# Mutating a nanobody against a Sebaldella lipocalin

The target was a lipocalin family protein from Sebaldella, possibly a single domain of it, and the binder was a 117-residue nanobody. None of these designs was made or assayed, so every structure and outcome is a prediction.

Target sequence: MKNLYIILLLLFVLSCSSNKVELKKLENFNSEKYLGKWYEIARIDNRFEKNLINATAEYSLNEDGSIKVVNKGYDKIKNKEKTAEGKAKIIDNGLLKVYFIPFFGGDYNVLYVDNDYQYAAVGGGTENYLWILSREQTMENDVYKKLVDIAQKRGYNTELLQKF

Starting nanobody: EVQLVESGGGLVQTGGSLRLSCTASGSISSFLFIGWYRQVPGTQYELVAGINIDDKIRYEDSVKGRFTISRDNAKNTLYLQMNSLKPEDTGMYYCAGIDGDTFQVSWGQGTQVTVSS

The two are predicted to dock like this:
Amino acid sequence: MKNLYIILLLLFVLSCSSNKVELKKLENFNSEKYLGKWYEIARIDNRFEKNLINATAEYSLNEDGSIKVVNKGYDKIKNKEKTAEGKAKIIDNGLLKVYFIPFFGGDYNVLYVDNDYQYAAVGGGTENYLWILSREQTMENDVYKKLVDIAQKRGYNTELLQKF
Amino acid sequence: EVQLVESGGGLVQTGGSLRLSCTASGSISSFLFIGWYRQVPGTQYELVAGINIDDKIRYEDSVKGRFTISRDNAKNTLYLQMNSLKPEDTGMYYCAGIDGDTFQVSWGQGTQVTVSS
């Protein structure tokens, strides 16, 4: 038991050296068109979403101009729904900071969204935070491959993507 | 859900010290973030100090050098040592965090800190 925990701790320490990714605004991004529900088609697995399937994010406008964030998923190990509510602050076009408790948040960079706002690639501040999103529960393979290529060129570890 | 209960608040004169404690009903070692917030009623919460899961600590600028946050995972307790207190530190102090396993946010009911001139 002690040896297993030591090995896991060493892996955690090594993963803390993940490379940062440069955040870039997305020209012509329209935050109002981005609102609504998104299905998670793929992700690089992360501590926030461990064991979650059927993950969704829903964005709506708060009265103070911030964005309300409602993330949902099904924990396949605990066999129950999980919901996380948060708030996003717009930093620039396609650049947001998402908080689930005040003053603790993560970077949210829309890497790509199509003209009809049907699919998106979203990255965090390091190479191991990446999401592929769709307005529908599925995504055609050609669209998926396009989004993965865009994320790879931006510096994300796309080989770690898990498709759902 | 992990419940958080604060204690240690009270009335103290300027320049004095208080130690706040936040006792959890379960493990806090897996929290993505846990910290101390303060509020003057009717205003937004201000983060005073916090610890993330990697043990990185951050402080609000006005309390740096005067306040020290720490945690004891074996006792499921978060501490805030407050030294050189100023009247501006007066407020309701809350312990709050987000559980890394459930993503549930927990807030205590608060403990009043009042610093008299």

Numbering is sequential along each chain rather than by an antibody scheme. Residues belong to the binder unless marked as the target's.

The starting design sat mainly on hydrophobic target loops. In CDR1, Leu32 and Phe33 lay against target Phe104, with Leu32 also reaching target Phe48. Framework residues Tyr37, Leu47 and Trp107 covered target Pro102 and Phe103, where Tyr37 and CDR2's Arg58 made backbone hydrogen bonds. CDR3 stretched from target Ile101 to the strand carrying target Lys82 and Ala84. Each trial was compared with its parent, the best design up to that point.

## CDR3 and the target's aromatic loops

Trial 1 mutated Ile98 to Phe in CDR3, where the isoleucine had packed against target Phe100 and Phe104. Predicted affinity rose sharply. The ring contacted target Phe48, Phe100 and Ile101, probably filling the space between these loops better than isoleucine. Phe33, Leu47 and Asn52 gained contacts too, while Leu32 left target Phe104 and Asp101 lost a backbone hydrogen bond to target Lys82. This variant became the parent.

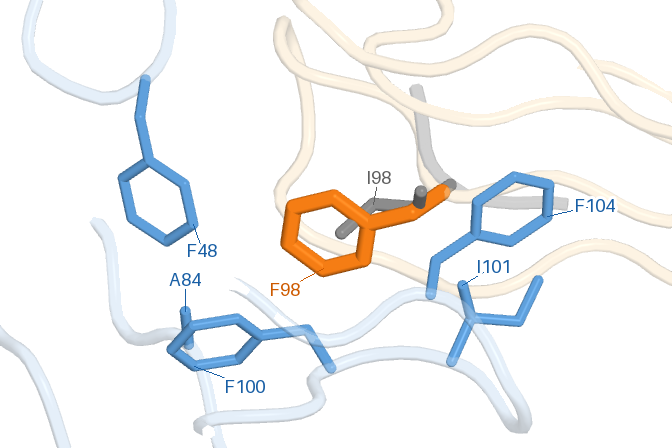
Ile98 to Phe among target Phe48, Ala84, Phe100, Ile101 and Phe104, with the old side chain gray, the new one orange and target residues blue. Dashes in these pictures mark polar contacts in a single prediction; the text goes by what most predictions agree on, which may be fewer bonds.

In trial 2, the mutation was Asp101 to Tyr, at a CDR3 position that now formed a salt bridge with target Lys78. The variant was expected to be a much weaker binder. Tyrosine made a backbone hydrogen bond to target Lys82, but the salt bridge was gone, along with the new contacts of Phe33, Leu47 and Asn52. A negative charge seemed to suit this lysine-rich edge.

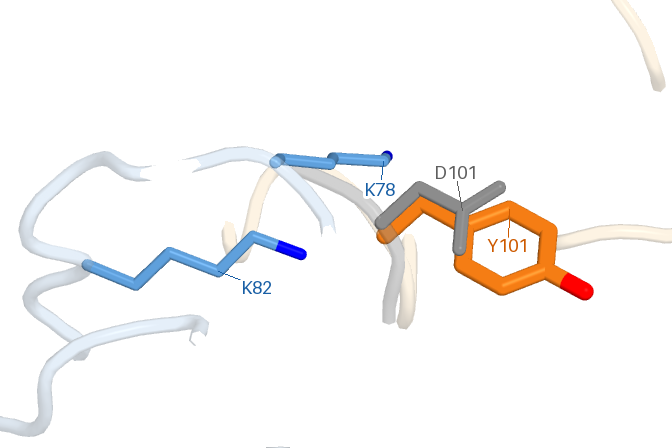
Asp101 to Tyr beside target Lys78 and Lys82.

Trial 3 combined Asn52 to Phe in CDR2 with Gly97 to Leu in CDR3. Asn52 had rested on target Phe104, and Gly97 had only grazed target Ile101. Predicted binding was greatly reduced. The binder shifted, with Phe52 meeting target Arg47, Phe48, Ile101 and Phe104 and Leu97 finding no lasting partner. Phe33 and Leu47 lost packing, and Ile53 lost its backbone hydrogen bond to target Arg47. Added bulk at either position may have displaced the binder.

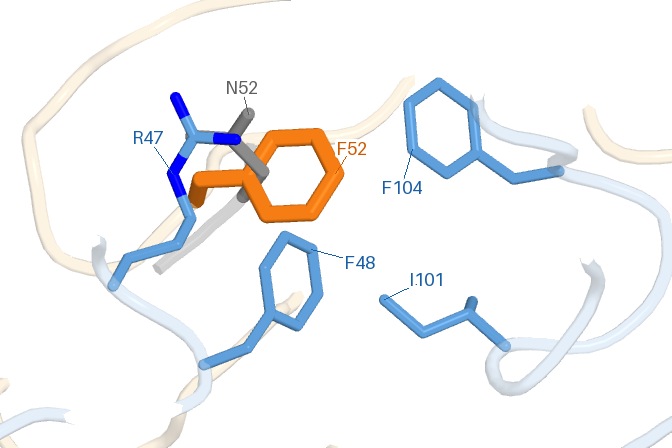
Asn52 to Phe near target Arg47, Phe48, Ile101 and Phe104, with the parent superimposed on the variant's pose.

Trial 4 took Gly100 to Arg in CDR3, where the glycine's backbone had hydrogen-bonded to target Lys82. Predicted affinity fell steeply. The arginine merely brushed target Arg47 and Lys82, and the hydrogen bond disappeared. Repulsion from these positive residues, or loss of glycine's backbone freedom, could explain the drop.

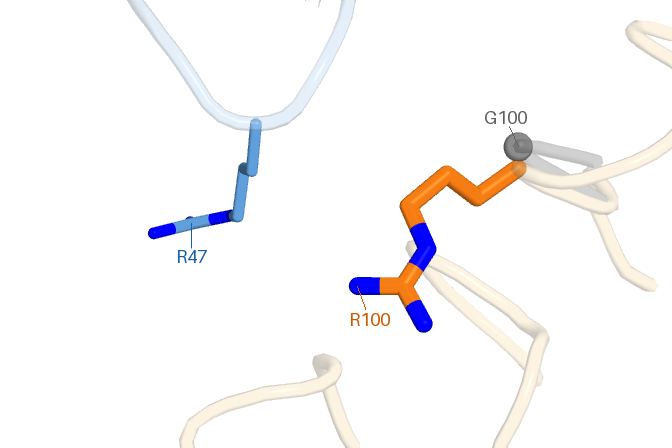
Gly100 to Arg near target Arg47.

## Around CDR2

Trial 5 changed Gly50 to Ser, at a CDR2 position in faint contact with target Phe104. This was predicted to weaken binding considerably. Serine held no stable target contact, Leu47 and Asn52 came off target Phe104, and Ile53 lost its hydrogen bond to target Arg47. Even a small side chain may have crowded the space that received the target's ring.

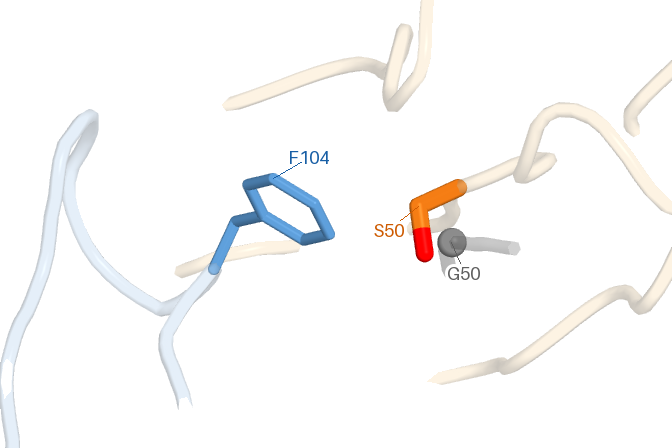
Gly50 to Ser beside target Phe104.

Next door, trial 6 mutated Ile51 to Met; the isoleucine had scarcely reached target Phe104. Predicted affinity was far lower. Methionine did not engage the target, Ile53 slipped off target Phe48, and Asp54 traded its contacts with target Tyr129 for a salt bridge to target Arg47. Ile51 probably served to hold CDR2 in shape.

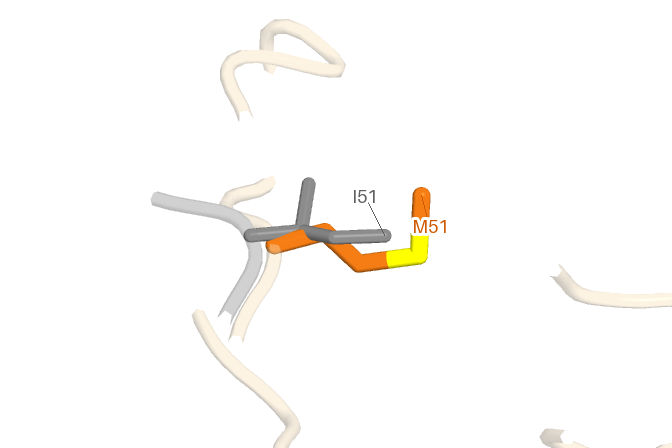
Ile51 to Met, with no target residue near enough to draw.

Trial 7 paired two CDR3 mutations, Phe98 to Arg and Asp101 to Phe. The old residues had supplied packing on target Phe48, Phe100 and Ile101 and the salt bridge to target Lys78, respectively. Predicted binding was severely reduced, and the variant could not be placed reliably on the target. Putting a charge among hydrophobic residues and removing one beside lysines were both plausible causes.

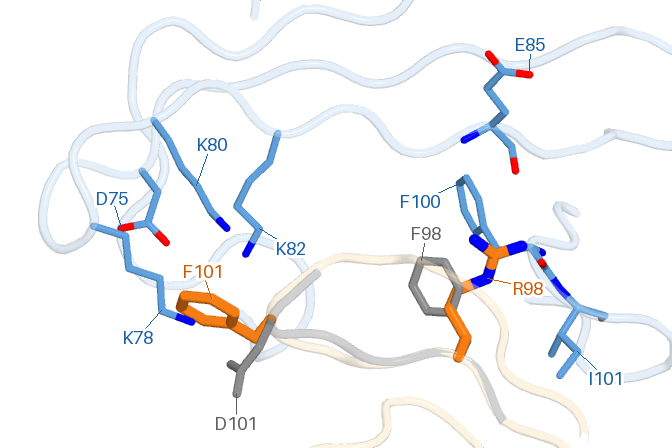
Phe98 to Arg and Asp101 to Phe, overlaid on the parent's pose near target Lys78, Lys82, Phe100 and Ile101.

Trial 8 mutated Asn52 to Asp, at the CDR2 position lying against target Phe104. The variant was expected to be a stronger binder and became the parent. Aspartate kept the same packing, so the contacts did not explain the gain. It may have preserved asparagine's fit while adding a charge complementary to nearby target Arg47, though no salt bridge joined the two.

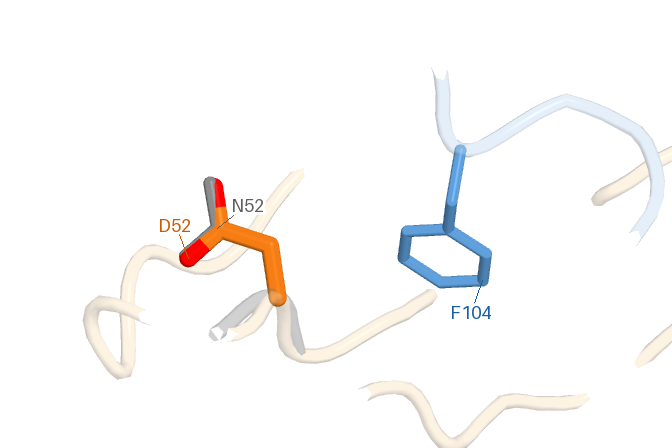
Asn52 to Asp against target Phe104.

## CDR1 and the end of CDR3

In trial 9, the mutation was Ile34 to Phe in CDR1, where the isoleucine had been only marginally in contact with target Phe104. Predicted affinity dropped a long way. The ring found no target partner, Ser29 and Ile53 lost backbone hydrogen bonds to target Arg47, and Asp54 lost its hydrogen bond to target Tyr129. The larger side chain probably disturbed the packing beneath CDR1 and CDR2.

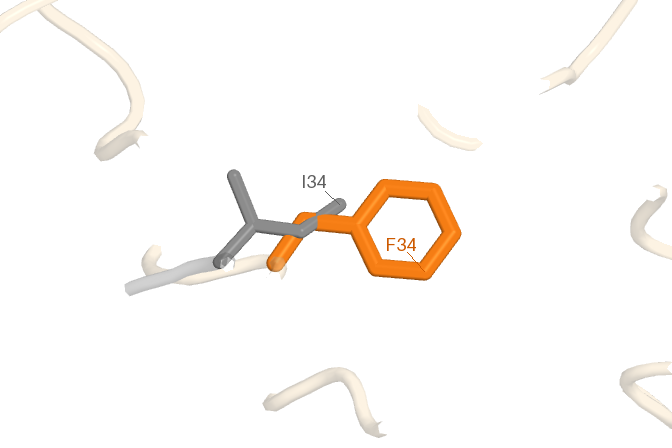
Ile34 to Phe, with no target residue within drawing range.

Trial 10 joined Phe33 to Glu in CDR1 with Val105 to Pro in CDR3. Both old residues had packed on target Ile101, and Phe33 also on target Phe104. Predicted binding improved, and both mutations were carried forward. Glu33 retained target Phe104, and Pro105 retained target Ile101. Phe98 exchanged target Ile101 for target Ala84, Trp107 reached target Ile101, and Gln104 hydrogen-bonded to the backbone of target Thr83, while Ser29 lost its bond to target Arg47. Proline may have steadied CDR3, or glutamate may have suited the positively charged surroundings; neither was tried alone.

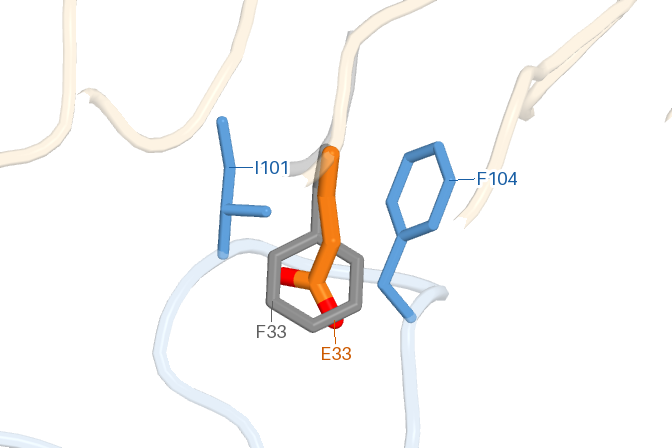
Phe33 to Glu near target Ile101 and Phe104.

Trial 11 made two CDR3 mutations, Phe103 to Tyr and Gln104 to Lys. The binder's Phe103 had packed against target Phe48, Leu52, Lys82, Thr83 and Ala84, and Gln104 had bonded to the backbone of target Thr83. Predicted binding was essentially unchanged, so the parent stayed. Both new residues kept those contacts, and tyrosine added a hydrogen bond to the backbone of target Phe48. That bond may only have repaid the cost of taking a hydroxyl out of water.

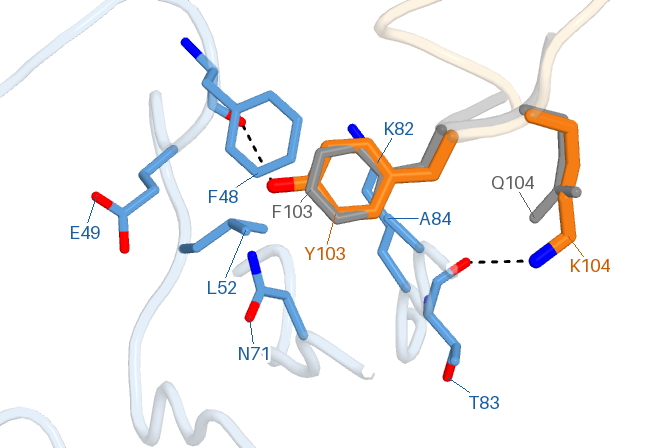
Phe103 to Tyr and Gln104 to Lys with target Phe48, Leu52, Lys82, Thr83 and Ala84.

## Around target Phe48 and Ile101

Trial 12 combined Ile53 to Met in CDR2 with Phe98 to Ser in CDR3. Ile53 had packed on target Arg47 and Phe48 and made a backbone hydrogen bond to the arginine; Phe98 had contacted target Phe48, Ala84 and Phe100. The pair was predicted to weaken binding greatly, and no dependable pose emerged. Serine probably left the ring's space empty, although the methionine may also have contributed.

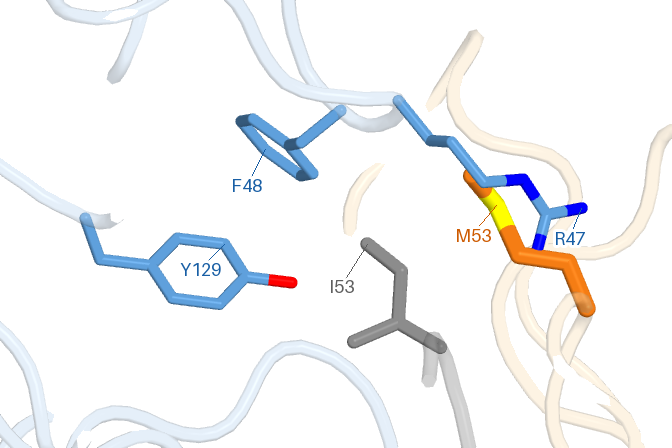
Ile53 to Met, overlaid on the parent's pose beside target Arg47, Phe48 and Tyr129.

Trial 13 changed Ala96 to Met at the base of CDR3, where alanine had just skimmed target Ile101. Predicted affinity stayed about level, and the parent was kept. Methionine packed on target Ile101 and Pro102, and Glu33 and Phe98 also reached the isoleucine. However, Pro105 and Trp107 lost their hold on this loop, so one set of contacts apparently replaced another.

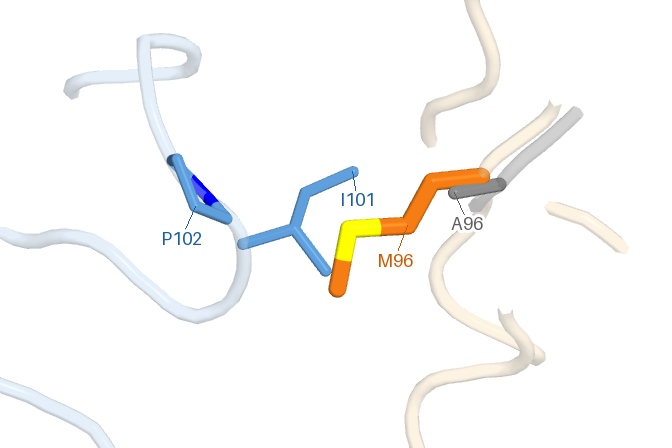
Ala96 to Met against target Ile101 and Pro102.

Trial 14 put Ile51 to Met in CDR2 together with Asp101 to Pro in CDR3. Ile51 had lain at the fringe of target Phe104, and Asp101 had paired with target Lys78. Predicted affinity was much lower, with no trustworthy pose. Met51 had already been unfavorable alone, and proline could not form the salt bridge, so both may have played a part.

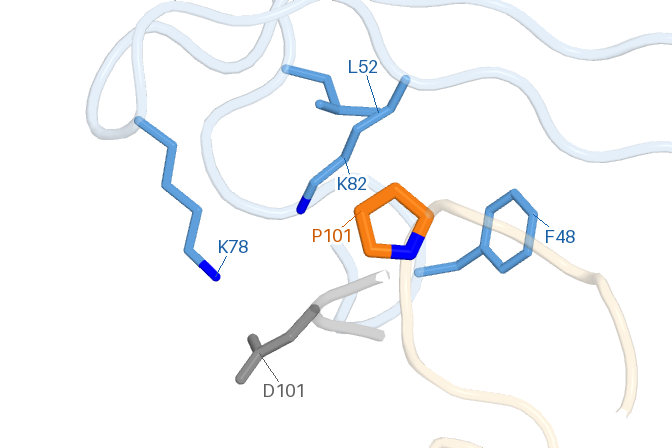
Asp101 to Pro, overlaid on the parent's pose near target Phe48, Leu52, Lys78 and Lys82.

Trial 15 mutated Phe98 to Leu, replacing the CDR3 ring that lay against target Phe48, Ala84 and Phe100. The result was expected to be a weaker binder. Leucine kept both target phenylalanines but missed target Ala84. Ser29 and Phe31 gained backbone hydrogen bonds to target Arg47, while Asp55 lost its salt bridge there and Trp107 left target Ile101. Like the original isoleucine, leucine seemed too small to fill the site.

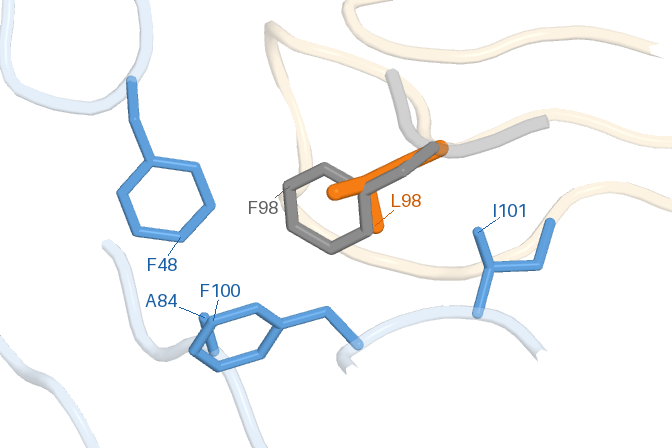
Phe98 to Leu among target Phe48, Ala84, Phe100 and Ile101.

Trial 16 made two CDR1 mutations, Leu32 to Asp and Glu33 to Tyr. Leu32 had packed on target Arg47 and Phe48, and Glu33 on target Phe104. Predicted binding was heavily reduced, and the binder's position became uncertain. Aspartate may have been a poor neighbor for target Phe48, and tyrosine reversed the earlier move away from an aromatic residue, but their effects could not be separated.

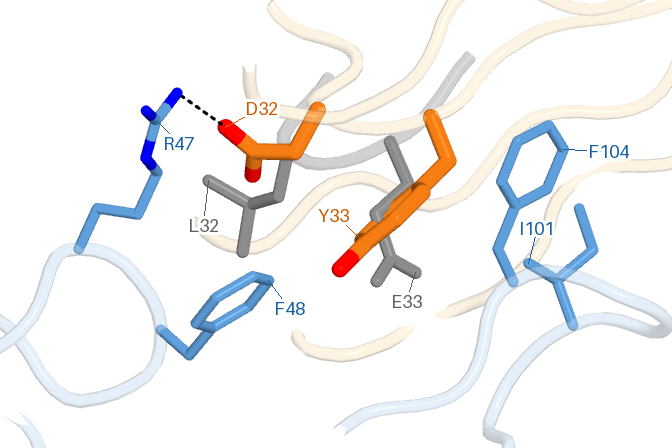
Leu32 to Asp and Glu33 to Tyr near target Arg47, Phe48, Ile101 and Phe104.

## The interface as a whole

The best design came from trial 10 and carried Phe33 to Glu, Asn52 to Asp, Ile98 to Phe and Val105 to Pro. It was expected to be a much stronger binder than the start, and its interface was modelled with confidence.

Final nanobody: EVQLVESGGGLVQTGGSLRLSCTASGSISSFLEIGWYRQVPGTQYELVAGIDIDDKIRYEDSVKGRFTISRDNAKNTLYLQMNSLKPEDTGMYYCAGFDGDTFQPSWGQGTQVTVSS

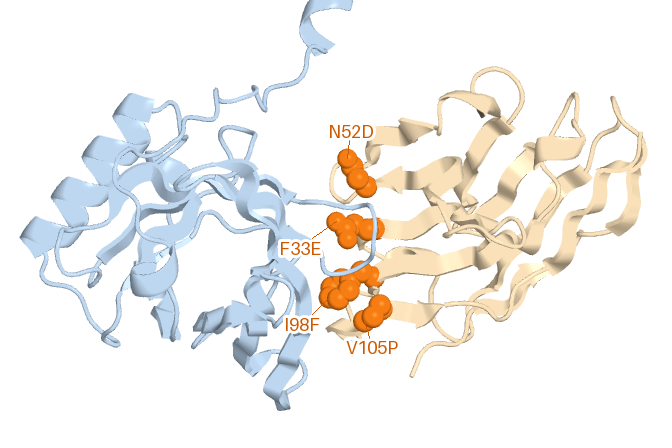
The whole final complex, with the target pale blue, the binder pale orange and the side chains that differ from the start as orange spheres.

The predictions favored aromatic packing around target Phe48, with phenylalanine at binder position 98 and phenylalanine or tyrosine at 103, flanked by hydrophobic Leu32 and Ile53. Tyr37, Leu47, Arg58, Pro105 and Trp107 held the target loop from Ile101 to Phe104, though the framework residues and Arg58 were never varied.

Around this core, the predictions favored acidic side chains: Asp101 for target Lys78, Asp55 for target Arg47, and Asp52 beside target Phe104. Glu33 and Pro105 were supported only as a pair.

They argued against shrinking residue 98, removing the charge at 101, adding side chains at Gly50 or Gly100, and reshaping Ile34 or Ile51, which seemed to support the loops. Extra contacts alone, as with Met96, brought no predicted gain when they displaced existing ones.